The target is a FeoA domain-containing protein from Peptococcus.

Target sequence: MIMKRVAKPLHTCTLSELQEGALGEIVAIDNEGIFEQIGAHVGMSVIVLKRAVASLVQIGAGQLEVPKEICDHILVKPLAHAGE

Starting antibody Fv, numbered sequentially along each chain: VH: QVQLVQSGGEVKKPGASVKVSCKASGYTFTFDVLSWVRQAPGQGLEWMGWILSYNGFANYEQKFQGRVTMTTDTSTGTAYMELRSLTSDDTAVYYCARQYFHVDSSGRLVLDDVWGQGTTVTVSS VL: DIQLTQSPDSLAVSLGERATINCKSSQSLLFESFGILDYAWYQQKPGQPPKLLIYWNDDRASGVPDRFSGSGSGTDFTLTISSLQAEDVAVYYCQQQGGYFPTFGGGTKVDIK

The predicted pose of the binder on its target:
Amino acid sequence: MIMKRVAKPLHTCTLSELQEGALGEIVAIDNEGIFEQIGAHVGMSVIVLKRAVASLVQIGAGQLEVPKEICDHILVKPLAHAGE
Amino acid sequence: QVQLVQSGGEVKKPGASVKVSCKASGYTFTFDVLSWVRQAPGQGLEWMGWILSYNGFANYEQKFQGRVTMTTDTSTGTAYMELRSLTSDDTAVYYCARQYFHVDSSGRLVLDDVWGQGTTVTVSS
Amino acid sequence: DIQLTQSPDSLAVSLGERATINCKSSQSLLFESFGILDYAWYQQKPGQPPKLLIYWNDDRASGVPDRFSGSGSGTDFTLTISSLQAEDVAVYYCQQQGGYFPTFGGGTKVDIK
């Protein structure tokens, strides 16, 4: 279980757990319907731009509002923070 | 400063391929999303696709699927776009571009961009 | 597929006067949970690559003068140059940043009258 993650250790968390301004790589999606809803694939980058109940994210080159329940099904490897 | 420098212009015949390079300098070429955009003479901007520099994951606009390959070489900080089966409709200036978020002096997330100078590809018989 | 329609195709404005450029999207670009209109404006000066001016309705990219401002609703967007300068002669493009792939409007050429 990953409680808190930064780019240095190679741990996974859900997209819900990635902090605002953090960059991650999608490493698993545990619901195949997620691509049809938001266009997310394993291997894509994601940056959390703003967080509320939903999240505003940048996936690849596109920006999307992603519901919390979708974010909970996307596993990411934290990579960096945008302020770098 | 942050720069994207592209390879020089090329003249090609129909049916040939072209490979345009885009070299990054002034920043770490590891986690960027790099986009390719083209502009035919006297026309607007046409988005072609994007690539993640650190793992090479690429995604192409449907119009170019099957004809384009985007790659990166992280050791040299260089991205490549290859367009195959050229026709006269592919005559354009080809740009690489990077959008990135950064934190300004007030702590806010700000979006900026950097574009290469463009590479003119002319396809003629 | 989100289509962006710009108007006018071109306009000529006297130095120091206001220039207004419109963009209409085929569907709403509003991120409702955040109150963010997910569109941007780009400037392309003659012989140069495009440059980001405005994103998220009225957020300016670094170094963009405050004479450039955006306004709009979910489908109707306006770029305003409050006092046109000589260096503002360019083609302006709206862009939607939502969905899977960004798309551009057809462009509006701004000249000095």

Nothing here was measured in a lab: every structure and outcome is a computed prediction.

The first variant is light-chain Phe31Ile, in CDR-L1, where the phenylalanine rests on target strand residues Leu56, Gln63, Leu64 and Glu65. The replacement appears detrimental to predicted binding. Isoleucine reaches only Leu56 and Glu65, probably because a short, branched side chain cannot span the surface that a flat ring covers.

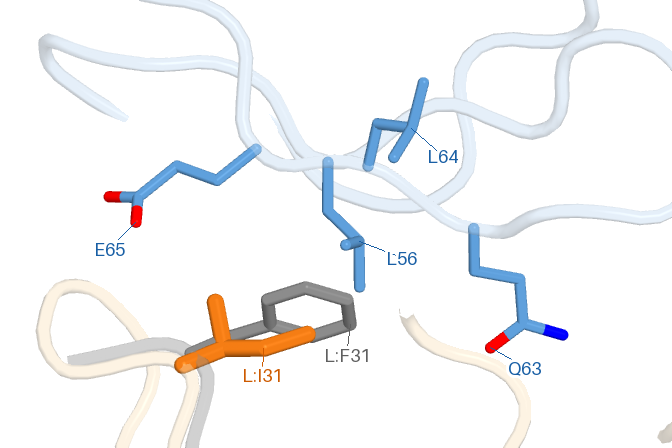
Light-chain Phe31Ile beside target Leu56, Gln63, Leu64 and Glu65, with the old side chain gray, the new one orange and target residues blue. These views use one predicted model apiece and draw its polar contacts as dashes; the text follows the consensus of the predictions, so the two can differ.

Light-chain Pro102Trp changes a CDR-L3 proline that sits against target loop residue Ala61. In the modelled complex, this is an affinity-enhancing change, and the variant becomes the incumbent, the design to beat. Tryptophan hydrogen-bonds to the Ala61 backbone, while light-chain Tyr100 gains packing on target Ile59 and Leu64. Adding a donor, which proline lacks, and reseating the loop may both help.

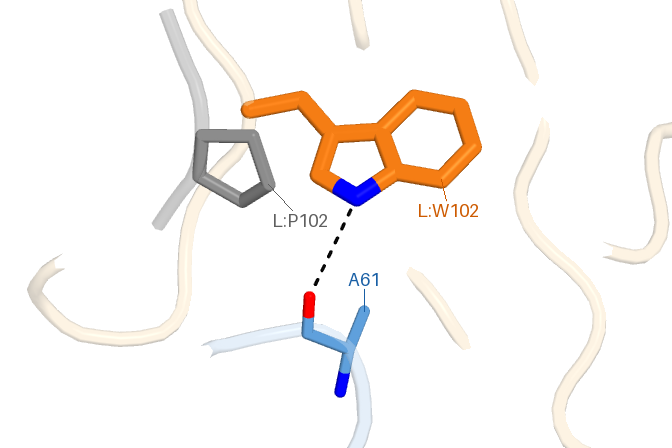
Light-chain Pro102Trp beside target Ala61.

The next variant combines heavy-chain Leu52Ala and Phe57Gln with light-chain Phe31Ile and Tyr100His. The two heavy-chain residues, in CDR-H2, lie on the target around Met44, and light-chain Phe31 covers its strand patch. Light-chain Tyr100 packs on target Ile38, Gly39, Met44, Ile59 and Leu64 and hydrogen-bonds to the Ile38 and Ala40 backbones. Compared with the incumbent, the set is predicted to reduce affinity sharply. No reliable binding arrangement emerges. Losing so much hydrophobic surface is a plausible cause, but no single replacement can be blamed.

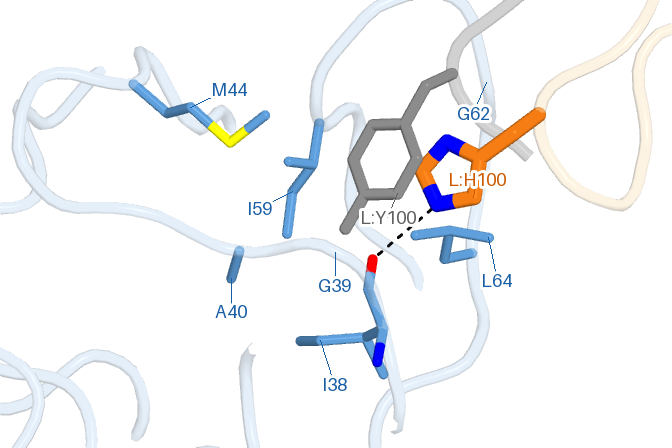
Light-chain Tyr100His beside target Ile38, Met44, Ile59 and Leu64.

Another variant pairs light-chain Phe31Ile with Tyr100Asn, altering the same two aromatic contacts. The modelled interaction is undermined. Isoleucine touches only target Glu65, and asparagine hydrogen-bonds to the target Gly39 and Ala61 backbones but gives up the tyrosine's packing. Phe31Ile is unfavorable alone, so the asparagine's share is uncertain.

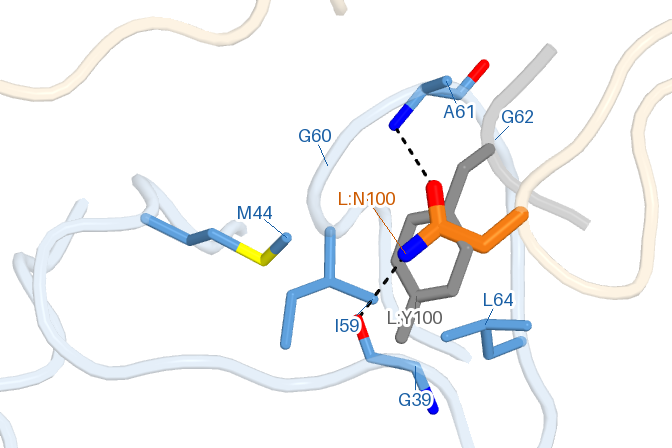
Light-chain Tyr100Asn beside target Gly39, Met44, Ile59 and Ala61.

Light-chain Asp38Leu replaces a CDR-L1 residue that only grazes target Gln63. Predicted affinity is greatly reduced, and the complex has no dependable structure. So faint a contact does not explain the result, though the aspartate might support the surrounding loops.

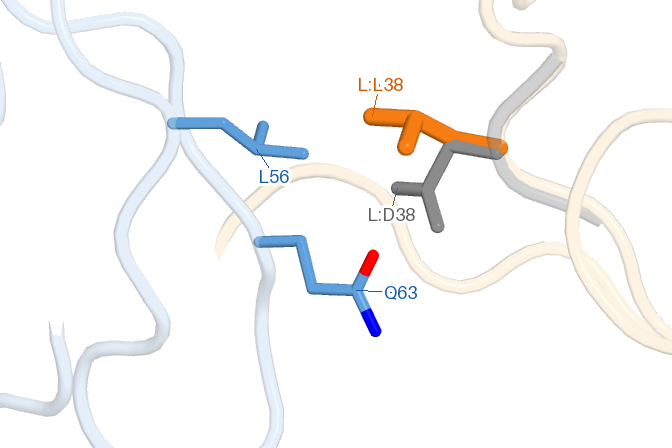
Light-chain Asp38Leu beside target Leu56 and Gln63.

Light-chain Phe31Trp and Tyr100Met revisit the rings on the target's Leu56 and Met44 patches. There is reason to expect that the pair makes binding weaker. Tryptophan keeps the phenylalanine's partners, while methionine packs on target Ala40, Met44 and Ile59 without the tyrosine's hydrogen bonds. Those lost bonds may matter, although neither replacement is tested alone.

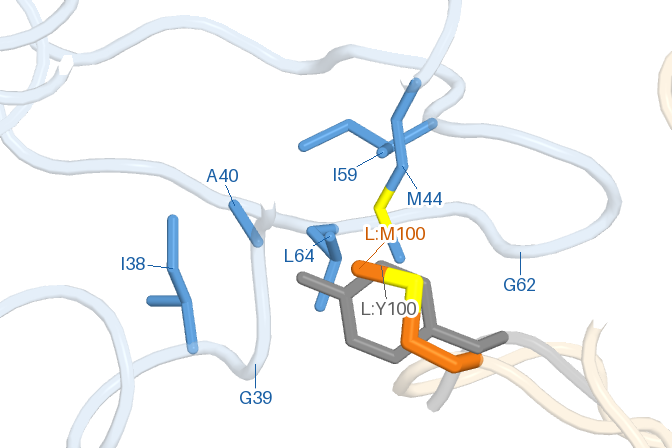
Light-chain Tyr100Met beside target Ile38, Ala40, Met44 and Ile59.

Heavy-chain Asn55Asp alters a CDR-H2 residue that hydrogen-bonds to the target Gly43 backbone. It appears highly detrimental to predicted binding. Aspartate merely brushes target His41 and Val42, and neighboring heavy-chain contacts rearrange. Its side chain cannot donate a hydrogen bond, and its charge may be unwelcome near target Glu25.

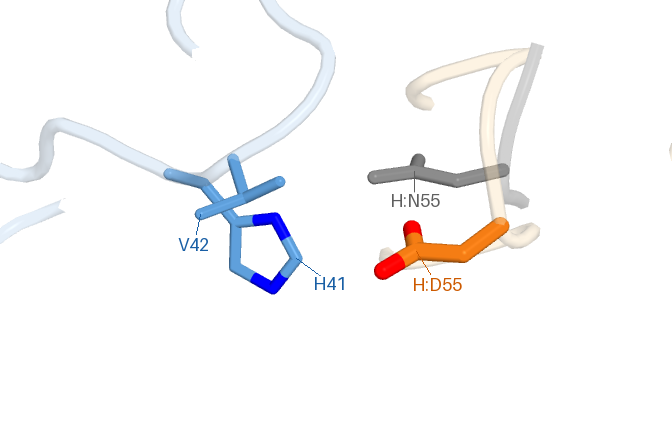
Heavy-chain Asn55Asp beside target His41 and Val42, with the old binder laid onto the new pose.

Heavy-chain Asn55Arg puts a positive charge at that same Gly43 contact. The computed change is affinity-reducing, though less severely. Arginine forms a salt bridge with target Glu25, but the Gly43 bond disappears and heavy-chain Phe57 leaves target His41. Both replacements lose the backbone bond, suggesting that a compact, neutral amide suits this spot.

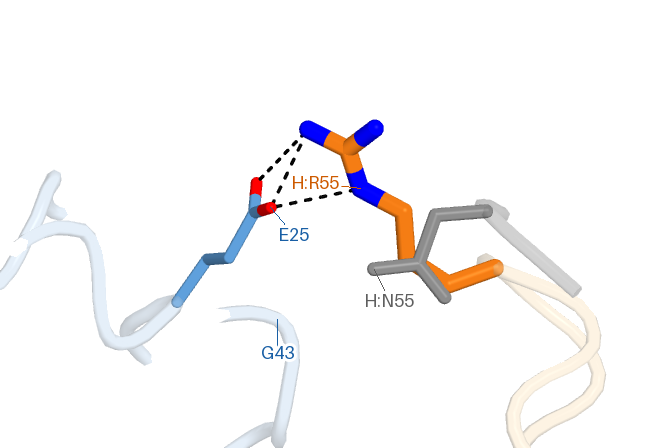
Heavy-chain Asn55Arg beside target Glu25 and Gly43.

Heavy-chain Tyr54His comes with light-chain Phe31Asp, Phe34Leu and Gly98Asn. The tyrosine lies on target Glu25 and Leu79, the two phenylalanines cover the target's Lys50 to Leu56 stretch and Gln63 to Glu65 strand, and the glycine skims target Gln63. The combination is predicted to reduce affinity substantially. Its placement is too uncertain to read contacts from. Removing both CDR-L1 rings while adding a negative charge near target Glu65 could be responsible.

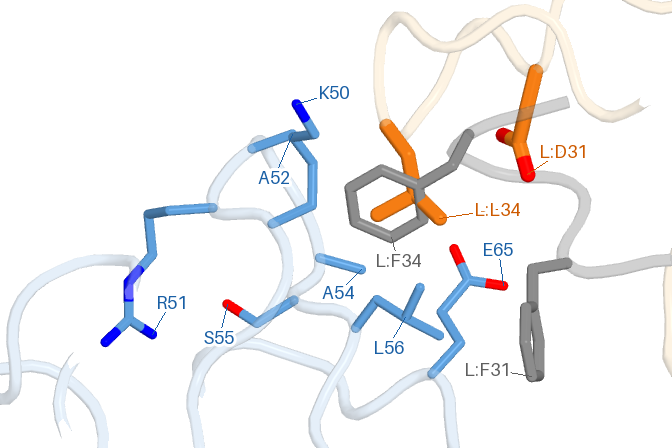
Light-chain Phe34Leu and Phe31Asp beside target Lys50, Ala52, Leu56 and Glu65.

Heavy-chain Phe57Trp accompanies light-chain Phe34Tyr. The first ring touches target His41, Gly43 and Met44, and the second touches target Lys50, Ala52, Ala54, Ser55, Leu56 and Glu65. With these replacements, the modelled interaction is undermined. Tryptophan retains His41 and Met44, while tyrosine adds backbone hydrogen bonds to Lys50, Ala52 and Ala54. The contacts offer no clear reason, and either replacement could be the cause.

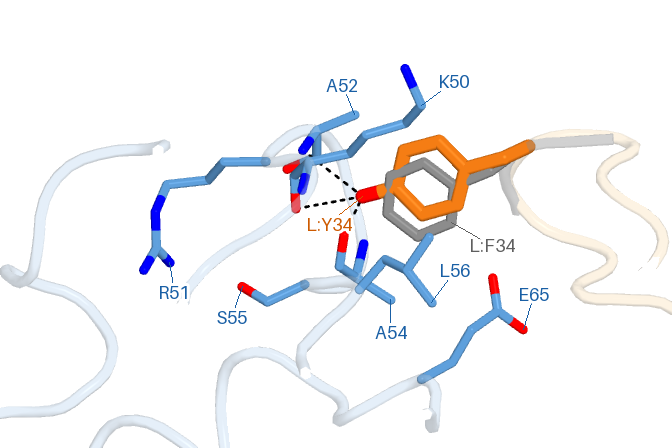
Light-chain Phe34Tyr beside target Lys50, Ala52, Ala54 and Leu56.

Light-chain Phe31Tyr adds a hydroxyl to the ring on target Leu56, Gln63, Leu64 and Glu65. Predicted affinity is reduced. Tyrosine keeps all that packing and hydrogen-bonds to the Gln63 backbone, so coverage alone cannot explain the preference for phenylalanine. Perhaps the new bond does not repay the cost of stripping water from the hydroxyl.

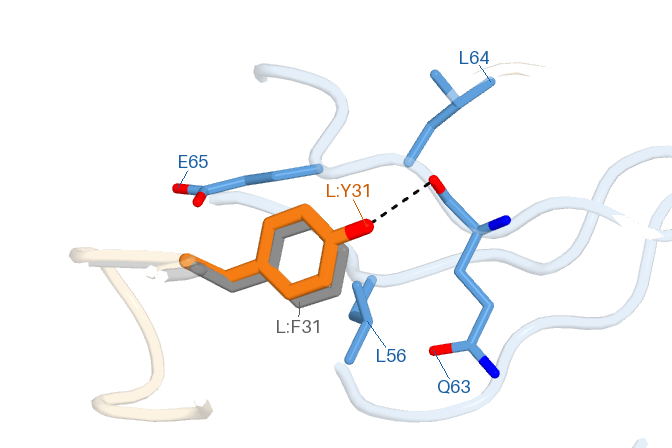
Light-chain Phe31Tyr beside target Leu56, Gln63, Leu64 and Glu65.

Heavy-chain Leu52Val and Phe101Trp come together. The leucine rests on target Met44 and Ser45, while the CDR-H3 phenylalanine packs on target Leu49 and makes a backbone hydrogen bond with Gly83. There is reason to expect stronger binding, and this variant becomes the incumbent. Valine keeps only Ser45. Tryptophan loses the Gly83 bond but spans target Ile47 and Leu49 and hydrogen-bonds to Gln58. A broad ring with a donor plausibly suits this mixed surface, though the gain belongs to the pair.

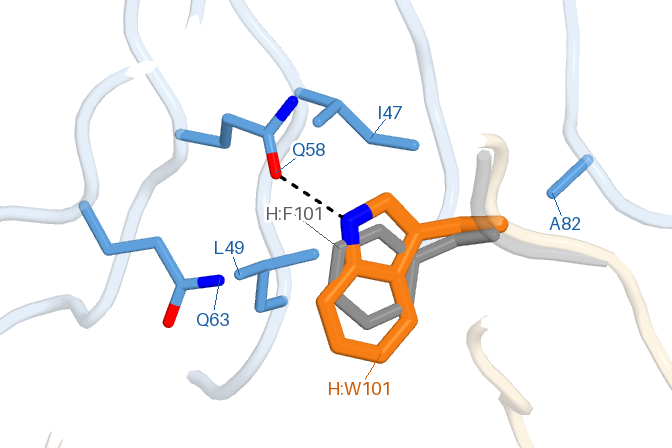
Heavy-chain Phe101Trp beside target Ile47, Leu49 and Gln58.

Heavy-chain Ser35Ile and Tyr54Leu join light-chain Glu32Ser and Gly98Tyr. Beforehand, the serine grazes target Ala61, the tyrosine lies on target Glu25 and Leu79, the glutamate's backbone bonds to target Glu65, and the glycine has no consistent partner. The set appears beneficial to predicted binding and is carried forward. The new isoleucine and tyrosine make only glancing contacts, leucine keeps Glu25, and serine preserves the backbone bond. Light-chain Gln97 and Gly99 gain hydrogen bonds to the target Ala61 and Gln63 backbones, respectively. A better-seated CDR-L3 or less negative charge near Glu65 might explain the gain.

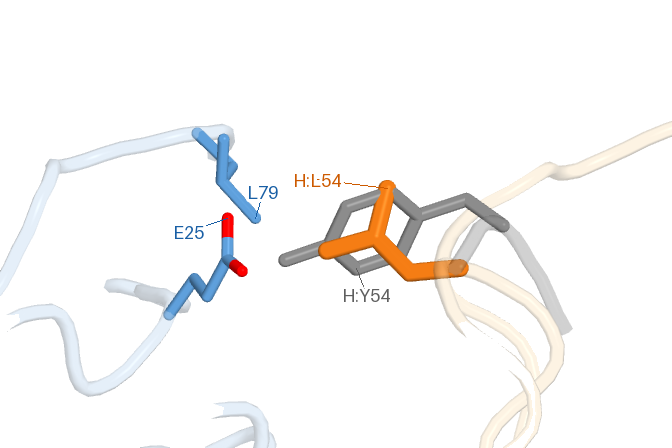
Heavy-chain Tyr54Leu beside target Glu25 and Leu79.

Heavy-chain Phe57His and light-chain Ser32Asn change the ring on target His41 and Met44 and the residue whose backbone bonds to target Glu65. The modelled change is affinity-reducing. Asparagine keeps that bond. Histidine holds His41 and hydrogen-bonds to the target Val42 backbone, but both it and light-chain Tyr100 lose Met44. Uncovering this methionine is a possible cause.

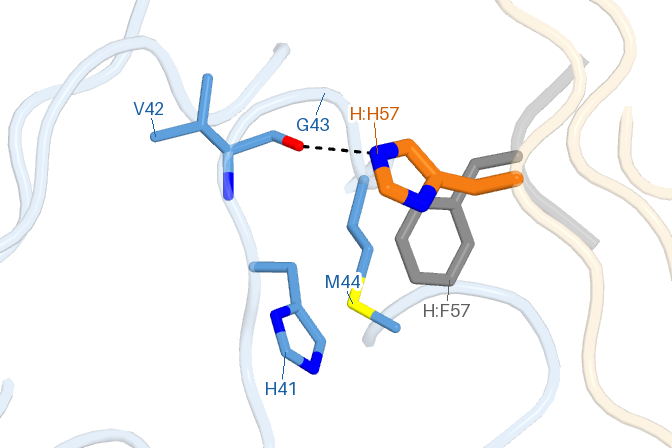
Heavy-chain Phe57His beside target His41, Val42, Gly43 and Met44.

Heavy-chain Phe57His returns with light-chain Phe31His, Ile36Val and Asp38Tyr. The phenylalanines cover their Met44 and Leu56 patches on the target, the isoleucine touches target Lys50 and Leu56, and the aspartate now packs on target Gln63. The variant is predicted to reduce affinity. Both histidines make only faint contact, and valine loses Lys50. Tyrosine packs on target Leu56, Gln63 and Leu64 and bonds to the Glu65 backbone, but light-chain Ser32 loses its own Glu65 bond. The new contacts apparently cannot offset the losses.

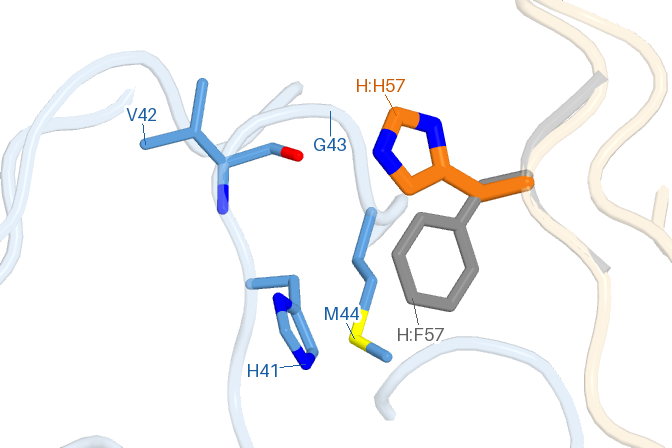
Heavy-chain Phe57His beside target His41, Val42, Gly43 and Met44.

The best design carries heavy-chain Ser35Ile, Leu52Val, Tyr54Leu and Phe101Trp with light-chain Glu32Ser, Gly98Tyr and Pro102Trp. It is predicted to bind far better than the start, with a confidently modelled interface.

Final sequence: VH: QVQLVQSGGEVKKPGASVKVSCKASGYTFTFDVLIWVRQAPGQGLEWMGWIVSLNGFANYEQKFQGRVTMTTDTSTGTAYMELRSLTSDDTAVYYCARQYWHVDSSGRLVLDDVWGQGTTVTVSS VL: DIQLTQSPDSLAVSLGERATINCKSSQSLLFSSFGILDYAWYQQKPGQPPKLLIYWNDDRASGVPDRFSGSGSGTDFTLTISSLQAEDVAVYYCQQQYGYFWTFGGGTKVDIK

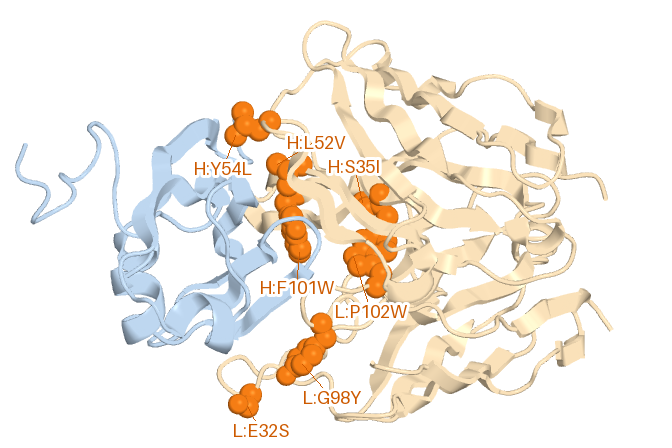
The whole final complex, with the target pale blue, the binder pale orange and side chains that differ from the start as orange spheres.

The predictions favor aromatic cover over the target's hydrophobic patches. Light-chain Phe31 and Phe34 lie around target Leu56, heavy-chain Phe57 and light-chain Tyr100 share target Met44, and heavy-chain Trp101 spans target Ile47 and Leu49 while bonding to Gln58. Of these, only light-chain Phe31 is tested by single replacements.

They also favor well-placed hydrogen bonds: tryptophan at light-chain 102 for the target Ala61 backbone, asparagine at heavy-chain 55 for target Gly43 and Glu25, and light-chain backbone contacts along target Gln63 and Glu65. They disfavor either charge tried at heavy-chain 55, isoleucine or tyrosine at light-chain 31, leucine in place of light-chain Asp38, and combinations that swap several of the central rings for smaller or more polar side chains.